The target was the 5-amino-6-(5-phospho-D-ribitylamino)uracil phosphatase YigB from Halodesulfovibrio.

Target sequence: MFDRALLFDWGGTLMQTMPVYLGEERGWSKEPAVDGAVEAVKHASKSWRVALATNASESSDDAMLAAFKPLGISDCFSSVYSFGRAGRPKPWAEFWRYALKDLQLPAERVVMIGDSYMDDIWGATEVGMNGIWFNLHSDERKEKARMRTIHSYAELDDALASLGF

Starting minibinder sequence: MKKLTKSELYAEITDKQSKDFSIDTKLEFMSTFTPDDADKIEAMSDEEVKEFVISKIDKFIYEVLNN

Structure prediction before any mutation:
Amino acid sequence: MFDRALLFDWGGTLMQTMPVYLGEERGWSKEPAVDGAVEAVKHASKSWRVALATNASESSDDAMLAAFKPLGISDCFSSVYSFGRAGRPKPWAEFWRYALKDLQLPAERVVMIGDSYMDDIWGATEVGMNGIWFNLHSDERKEKARMRTIHSYAELDDALASLGF
Amino acid sequence: MKKLTKSELYAEITDKQSKDFSIDTKLEFMSTFTPDDADKIEAMSDEEVKEFVISKIDKFIYEVLNN
């Protein structure tokens, strides 16, 4: 098992919009993937534990991962960290502490990638994780000791390298 | 007691001041904060953070109820 983890948000990070839960029979709605997201997840899974970190709470982990089967990346995820599983959503610190406890990794070995600075990045970095703000909406960048900004997945490997990975 | 980080304080004040909100409404309110707001909060005292968050919550309630 890899000694480093890369956590992805769902809506705005892997899918262009957050899918909608349509019930147990129909599952999650089909949304187009963000450019480069499928390739980024596949590539990361070769040397990282890859996980979903989502405020979704409407279904089981298996149902959430099933949404990724048409894209061929369902098996790339080793775990799902959801609002329902953690008991509190992002940005509450209980979410990050639950994920860190389950991973059994030091916070500095974990990277959160998400499009919401406030929900995904700020709180995660304050508990000692690394954050990559995936900003598709402006040219703004936030750069701190454990924080980088990317505007596309083409930048991901360089951002990870600059954090010491 | 362990001192809260500024992001923890922001989230705790929001939760306390919006306990009648659904979780979706809390998250909608929290989405009105910007990365610049996070920087401002990091520079504030804990009491200033409380005043800042309360002011934004009051404005959010007013705008929601009157529009």

Every structure and every effect on binding described here was predicted by computation rather than measured.

## Mutant 1: Y10F, T14V, D58S

With Y10F, T14V and D58S, computed binding was essentially unchanged, and the starting design remained the reference, meaning the best design so far. In the binder's first helix, Phe10 lay against target Met118 and Trp122 as Tyr10 had, suggesting that the hydroxyl was dispensable. Binder positions 14 and 58 made no steady target contact before or after.

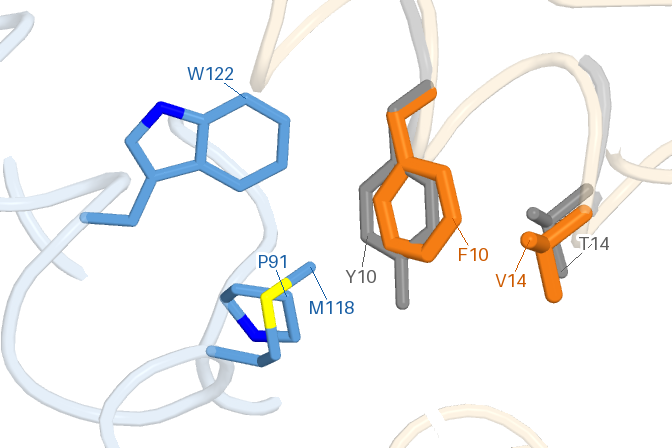
Y10F and T14V near target Pro91, Met118 and Trp122, with old side chains gray, new ones orange and target residues blue. Each close-up shows one of several predicted models, with close polar atoms joined by dashes; the discussion ignores those that don't recur across predictions.

## Mutant 2: T14I

T14I improved the modelled interface and was carried forward. Neither threonine nor isoleucine at this first-helix site touched the target consistently, but target Trp92 gained a hydrogen bond from binder Asp15 and packing from binder Ile23. The larger hydrophobic side chain may have helped indirectly by settling these residues.

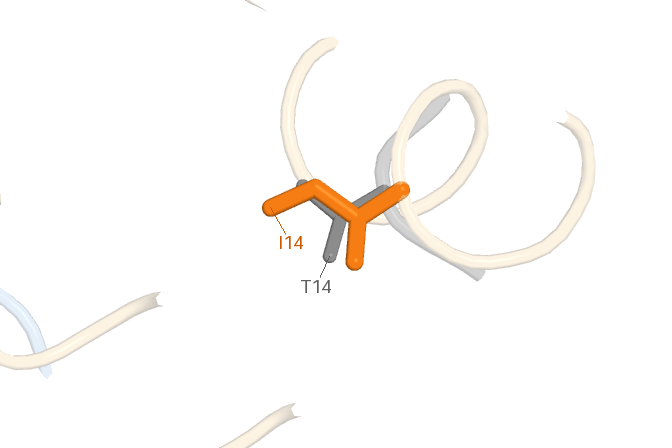
T14I, with no target residue close enough to be drawn.

## Mutant 3: K6E, Y10L

K6E and Y10L together were expected to reduce affinity sharply. Binder Lys6 had only grazed target Trp122 and Glu126, whereas Glu6 rested against the former and made a backbone hydrogen bond to the latter. However, binder Leu10 lost target Met118, binder Thr5 and Ser7 lost hydrogen bonds to Glu126, and binder Asp15 stopped packing against target Trp92. Either the missing ring or the added negative charge could have been responsible.

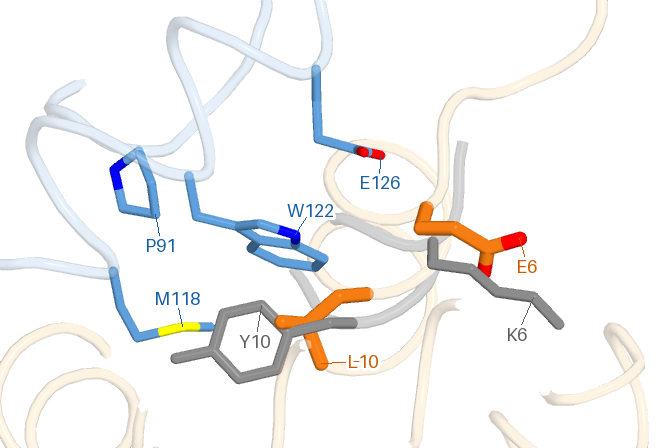
Y10L and K6E with target Pro91, Met118, Trp122 and Glu126.

## Mutant 4: S7R, D15Q, D39Y

Computed binding went down steeply with S7R, D15Q and D39Y, and the binder could not be placed reliably. In the reference, binder Ser7 had hydrogen-bonded to target Glu126, while binder Asp15 had paired with target Arg88, and binder Asp39 with target Lys142 and Lys144. Removing both carboxylates was plausibly costly, although the bulky arginine may also have contributed.

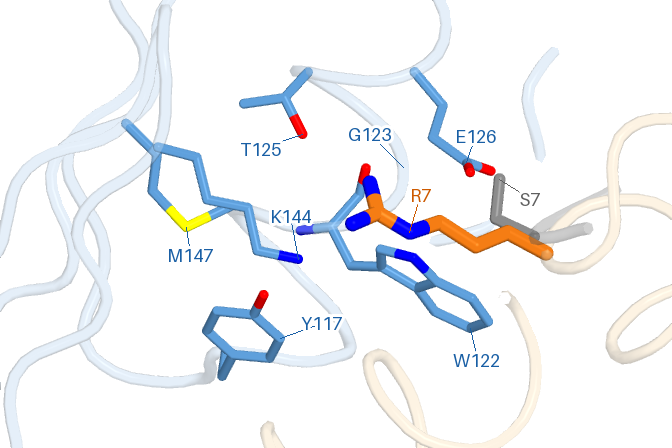
S7R laid onto the earlier design's pose, with target residues including Trp122, Gly123 and Glu126.

## Mutant 5: S7H, A11L

The pair S7H and A11L was expected to enhance affinity, and both entered the reference. Binder His7 gave up the serine's hydrogen bonds to target Glu126 but covered target Gly123 as well as Trp122 and Glu126. One helical turn along, binder Leu11 reached target Pro91 and Trp92, where alanine had met only Trp92. Broader packing apparently outweighed the lost hydrogen bonds, though neither replacement was tested alone.

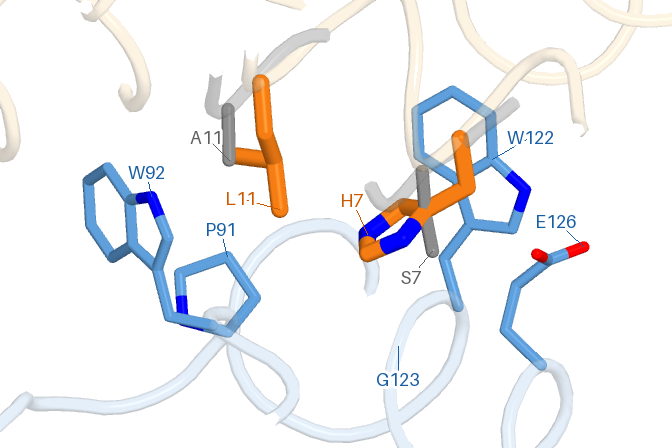
S7H and A11L with target Pro91, Trp92, Trp122, Gly123 and Glu126.

## Mutant 6: K6L, L11R, D39V

After K6L, L11R and D39V, the modelled interface deteriorated severely, leaving no dependable binding arrangement. Binder Lys6 had lacked a steady partner, so the other replacements were likelier causes. L11R put a charge where leucine had met the rings of target Pro91 and Trp92, and D39V removed the acid facing target Lys142 and Lys144.

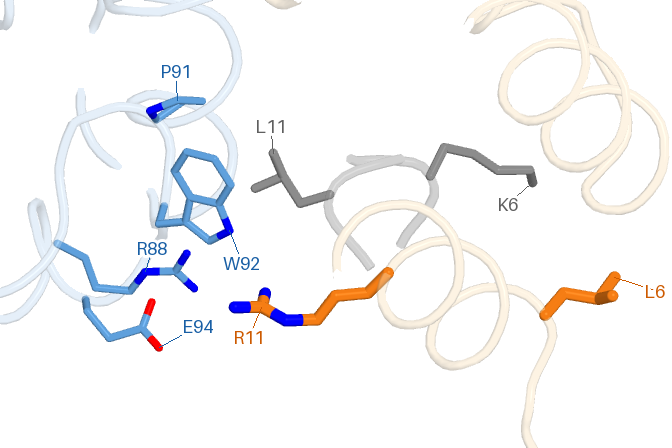
L11R and K6L laid onto the earlier design's pose, with target Arg88, Pro91, Trp92 and Glu94.

## Mutant 7: F33L, I41Q

F33L with I41Q sent computed binding far down. Leu33, in a binder loop, still touched target Met118, and Gln41, in the binder's third helix, still touched target Trp122, so the contacts alone did not explain the loss. A smaller side chain and a polar amide may have covered these hydrophobic residues less well.

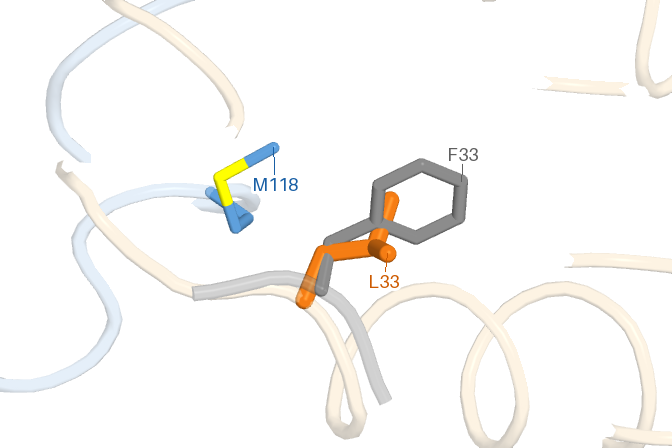
F33L beside target Met118.

## Mutant 8: D36N

D36N left expected affinity about the same and was not retained. Binder Asp36 had formed a salt bridge with target Lys142 while lying near the like charge of target Glu140. Neutral asparagine only brushed both, so the lost attraction and the relieved repulsion may have cancelled.

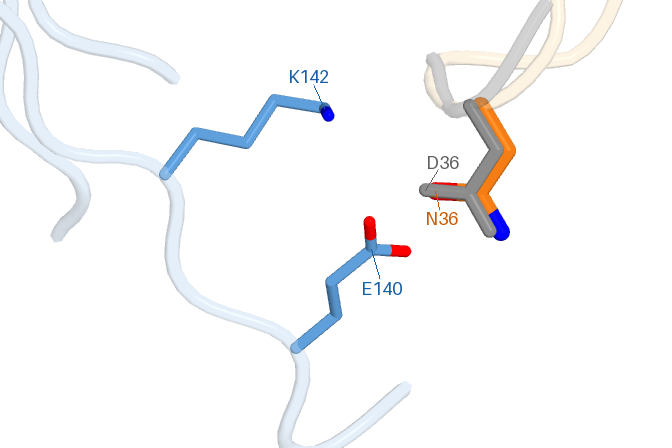
D36N with target Glu140 and Lys142.

## Mutant 9: H7W, P35Q

Combining H7W and P35Q was expected to reduce affinity greatly, and no trustworthy complex emerged. Binder His7 had fitted against target Trp122, Gly123 and Glu126, where tryptophan may have been too large. Binder Pro35 had rested on target Tyr117, Trp133 and Lys142, a largely aromatic patch perhaps ill suited to flexible, polar glutamine.

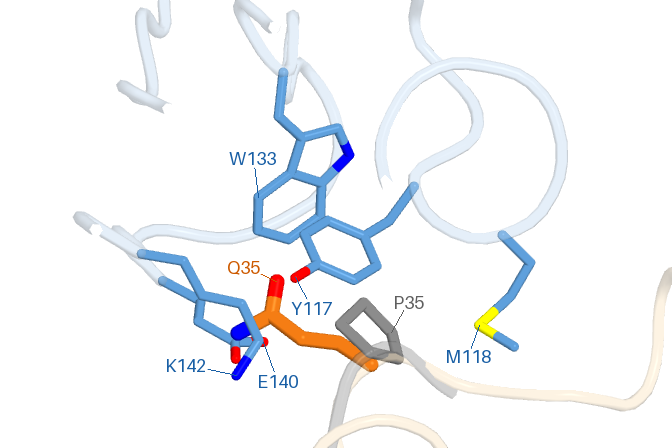
P35Q laid onto the earlier design's pose, with target residues including Tyr117, Trp133 and Lys142.

## Mutant 10: E47D

Computed binding held steady with E47D, and the reference was kept. This site in the binder's fourth helix had no lasting target contact with either residue, so shortening the side chain while preserving its charge presumably mattered little.

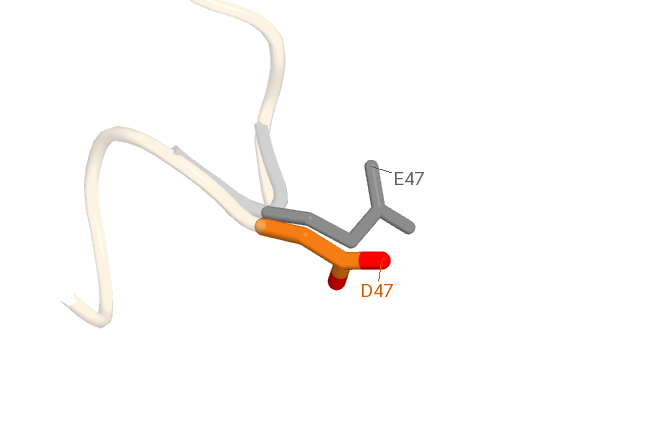
E47D, with no target residue near enough to be shown.

## Mutant 11: H7S, L11A, E28S

The modelled interface deteriorated with H7S, L11A and E28S. Binder Ser7 recovered its hydrogen bonds to target Glu126, and binder Glu8 gained a salt bridge with target Arg97, but binder positions 7 and 11 no longer reached target Gly123 and Pro91, respectively. Binder position 28 had no steady partner in either form. This reversal supported the inference that packing was worth more here than polar bonds.

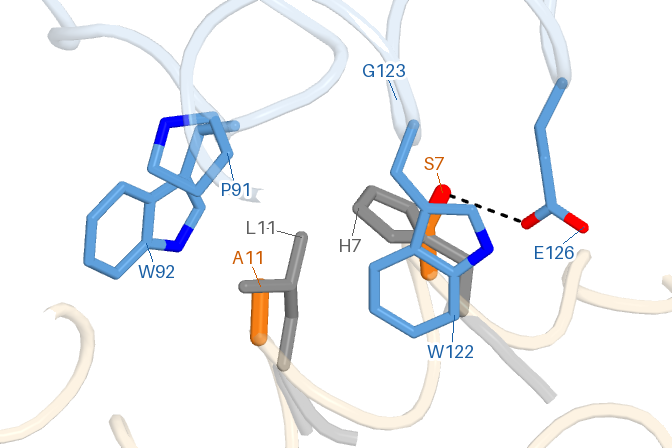
H7S and L11A with target Pro91, Trp92, Trp122, Gly123 and Glu126.

## Mutant 12: M30K

With M30K alone, computed binding went down sharply. Met30, in the binder's second helix, had lain against target Pro91 and Trp92. Lysine instead contacted target Met118 and formed a salt bridge with target Asp119. The binder shifted, and its Asp15 lost target Arg88 and Trp92. Methionine thus appeared to be a hydrophobic anchor that the new ion pair could not replace.

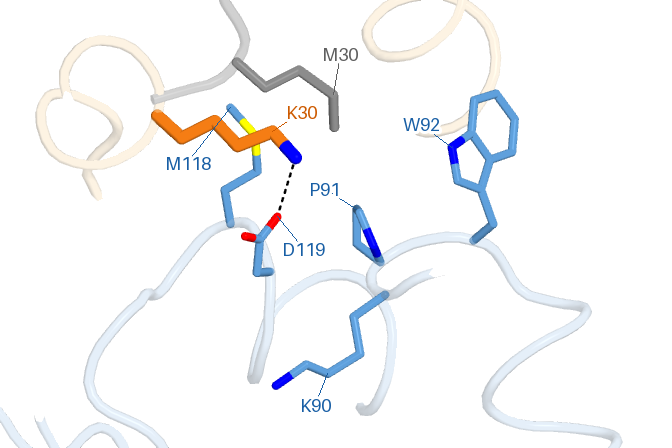
M30K with target Lys90, Pro91, Trp92, Met118 and Asp119.

## Mutant 13: Q17N, D58N

Q17N and D58N made no appreciable difference to expected affinity and were not carried forward. These sites, in the binder's first and fourth helices, engaged no target residue consistently before or after, which probably explained their tolerance.

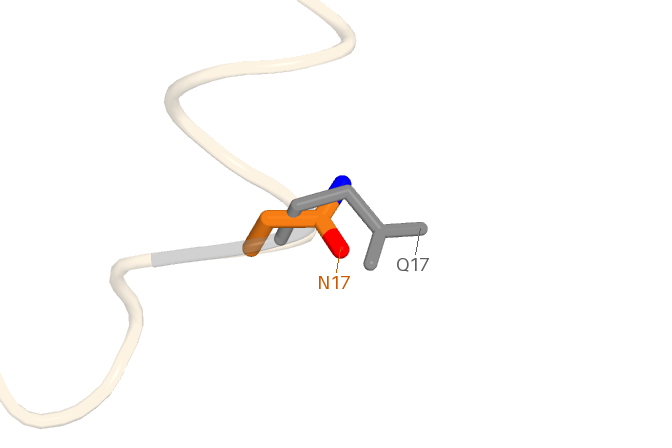
Q17N, with no target residue within drawing distance.

## Mutant 14: K26L, T34E, N67Q

Computed binding went up with K26L, T34E and N67Q, and this mutant became the reference. Leu26, in the binder's second helix, kept the lysine's contact with target Trp92 without placing a positive charge near target Arg88. Binder Ile14 gained contact with Trp92 as binder Ile23 lost it. In the binder's loops, position 34 still only skimmed target Met118, and position 67 had no steady partner. Relieved repulsion was a plausible explanation, but K26L was not tested alone.

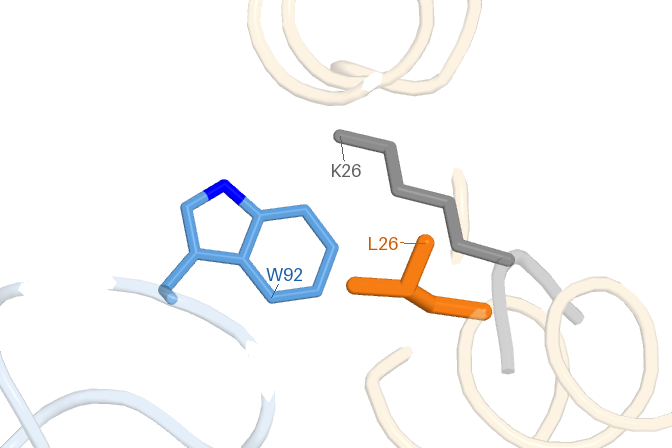
K26L beside target Trp92.

## Mutant 15: L26I, P35I

L26I and P35I were together expected to reduce affinity. Binder Ile26, branching closer to the backbone than leucine, scarcely reached target Trp92. Binder Ile35 kept the proline's contacts with target Tyr117 and Trp133 and added Lys142. The loss may have reflected poorer coverage of Trp92, or the removal of a proline suited to starting the third helix.

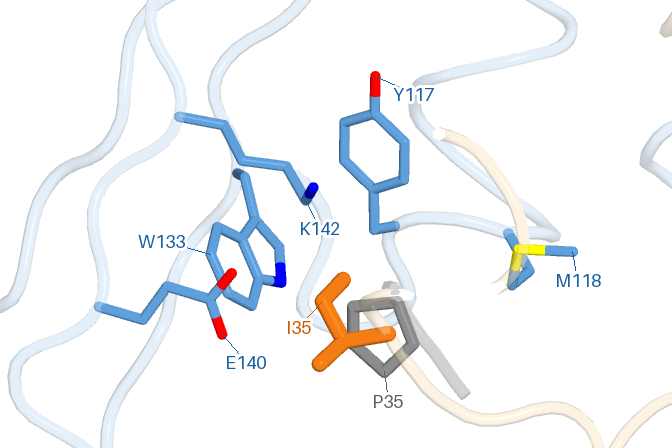
P35I with target residues including Tyr117, Trp133 and Lys142.

## Mutant 16: Y10M, I41L, E42P

Under Y10M, I41L and E42P, the modelled interface deteriorated greatly. Binder Met10 retained target Met118 and Trp122, but binder Leu41 made only marginal contact with Trp122, and binder Pro42 lost the glutamate's packing and hydrogen bond to that ring. Proline may also have distorted the third helix, although the individual effects could not be separated.

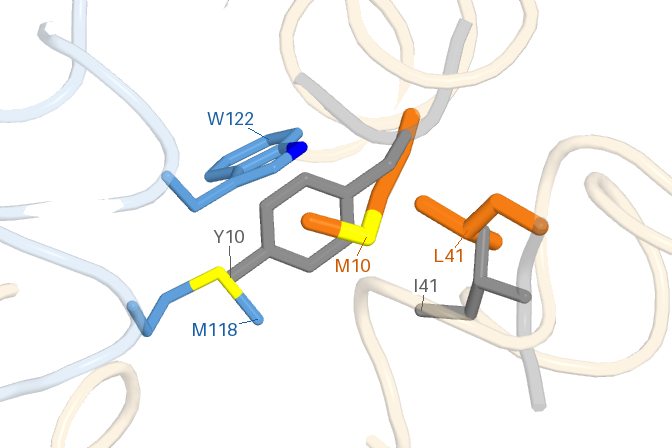
Y10M and I41L with target Met118 and Trp122.

## The final design and the target's preferences

Mutant 14 was the best design overall, carrying S7H, A11L, T14I, K26L, T34E and N67Q. Its computed binding was far above that of the starting design, and its interface was predicted with confidence.

Final sequence: MKKLTKHELYLEIIDKQSKDFSIDTLLEFMSTFEPDDADKIEAMSDEEVKEFVISKIDKFIYEVLNQ

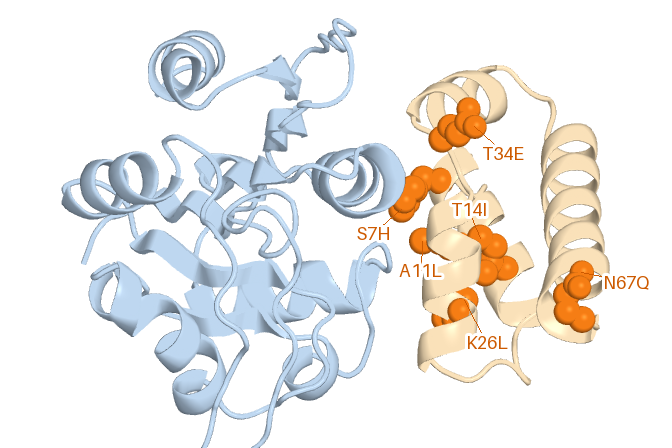
The final complex, with the target pale blue, the binder pale orange and side chains that differ from the start as orange spheres.

The predictions favored broad, largely hydrophobic coverage of two target tryptophans. Target Trp92 was best served by binder Leu11, Ile14, Leu26 and Met30, with binder Ile23 and Leu27 covering nearby target Pro89. Around target Trp122 and Met118, the favored binder offered His7, an aromatic ring at position 10, Phe33, Ala38 and Ile41, while its Pro35 met target Tyr117 and Trp133.

The favored polar contacts joined binder Asp15 to target Arg88 and Trp92, binder Asp39 to target Lys142 and Lys144, binder Glu42 to target Trp122, and binder Thr5 to target Glu126.

Among binder replacements, the predictions argued most directly against lysine at position 30. Less certainly, because these came in combinations, they disfavored very large residues at 7, a nonaromatic residue at 10, arginine at 11, glutamine at 41, proline at 42, and the loss of Asp15, Pro35 or Asp39.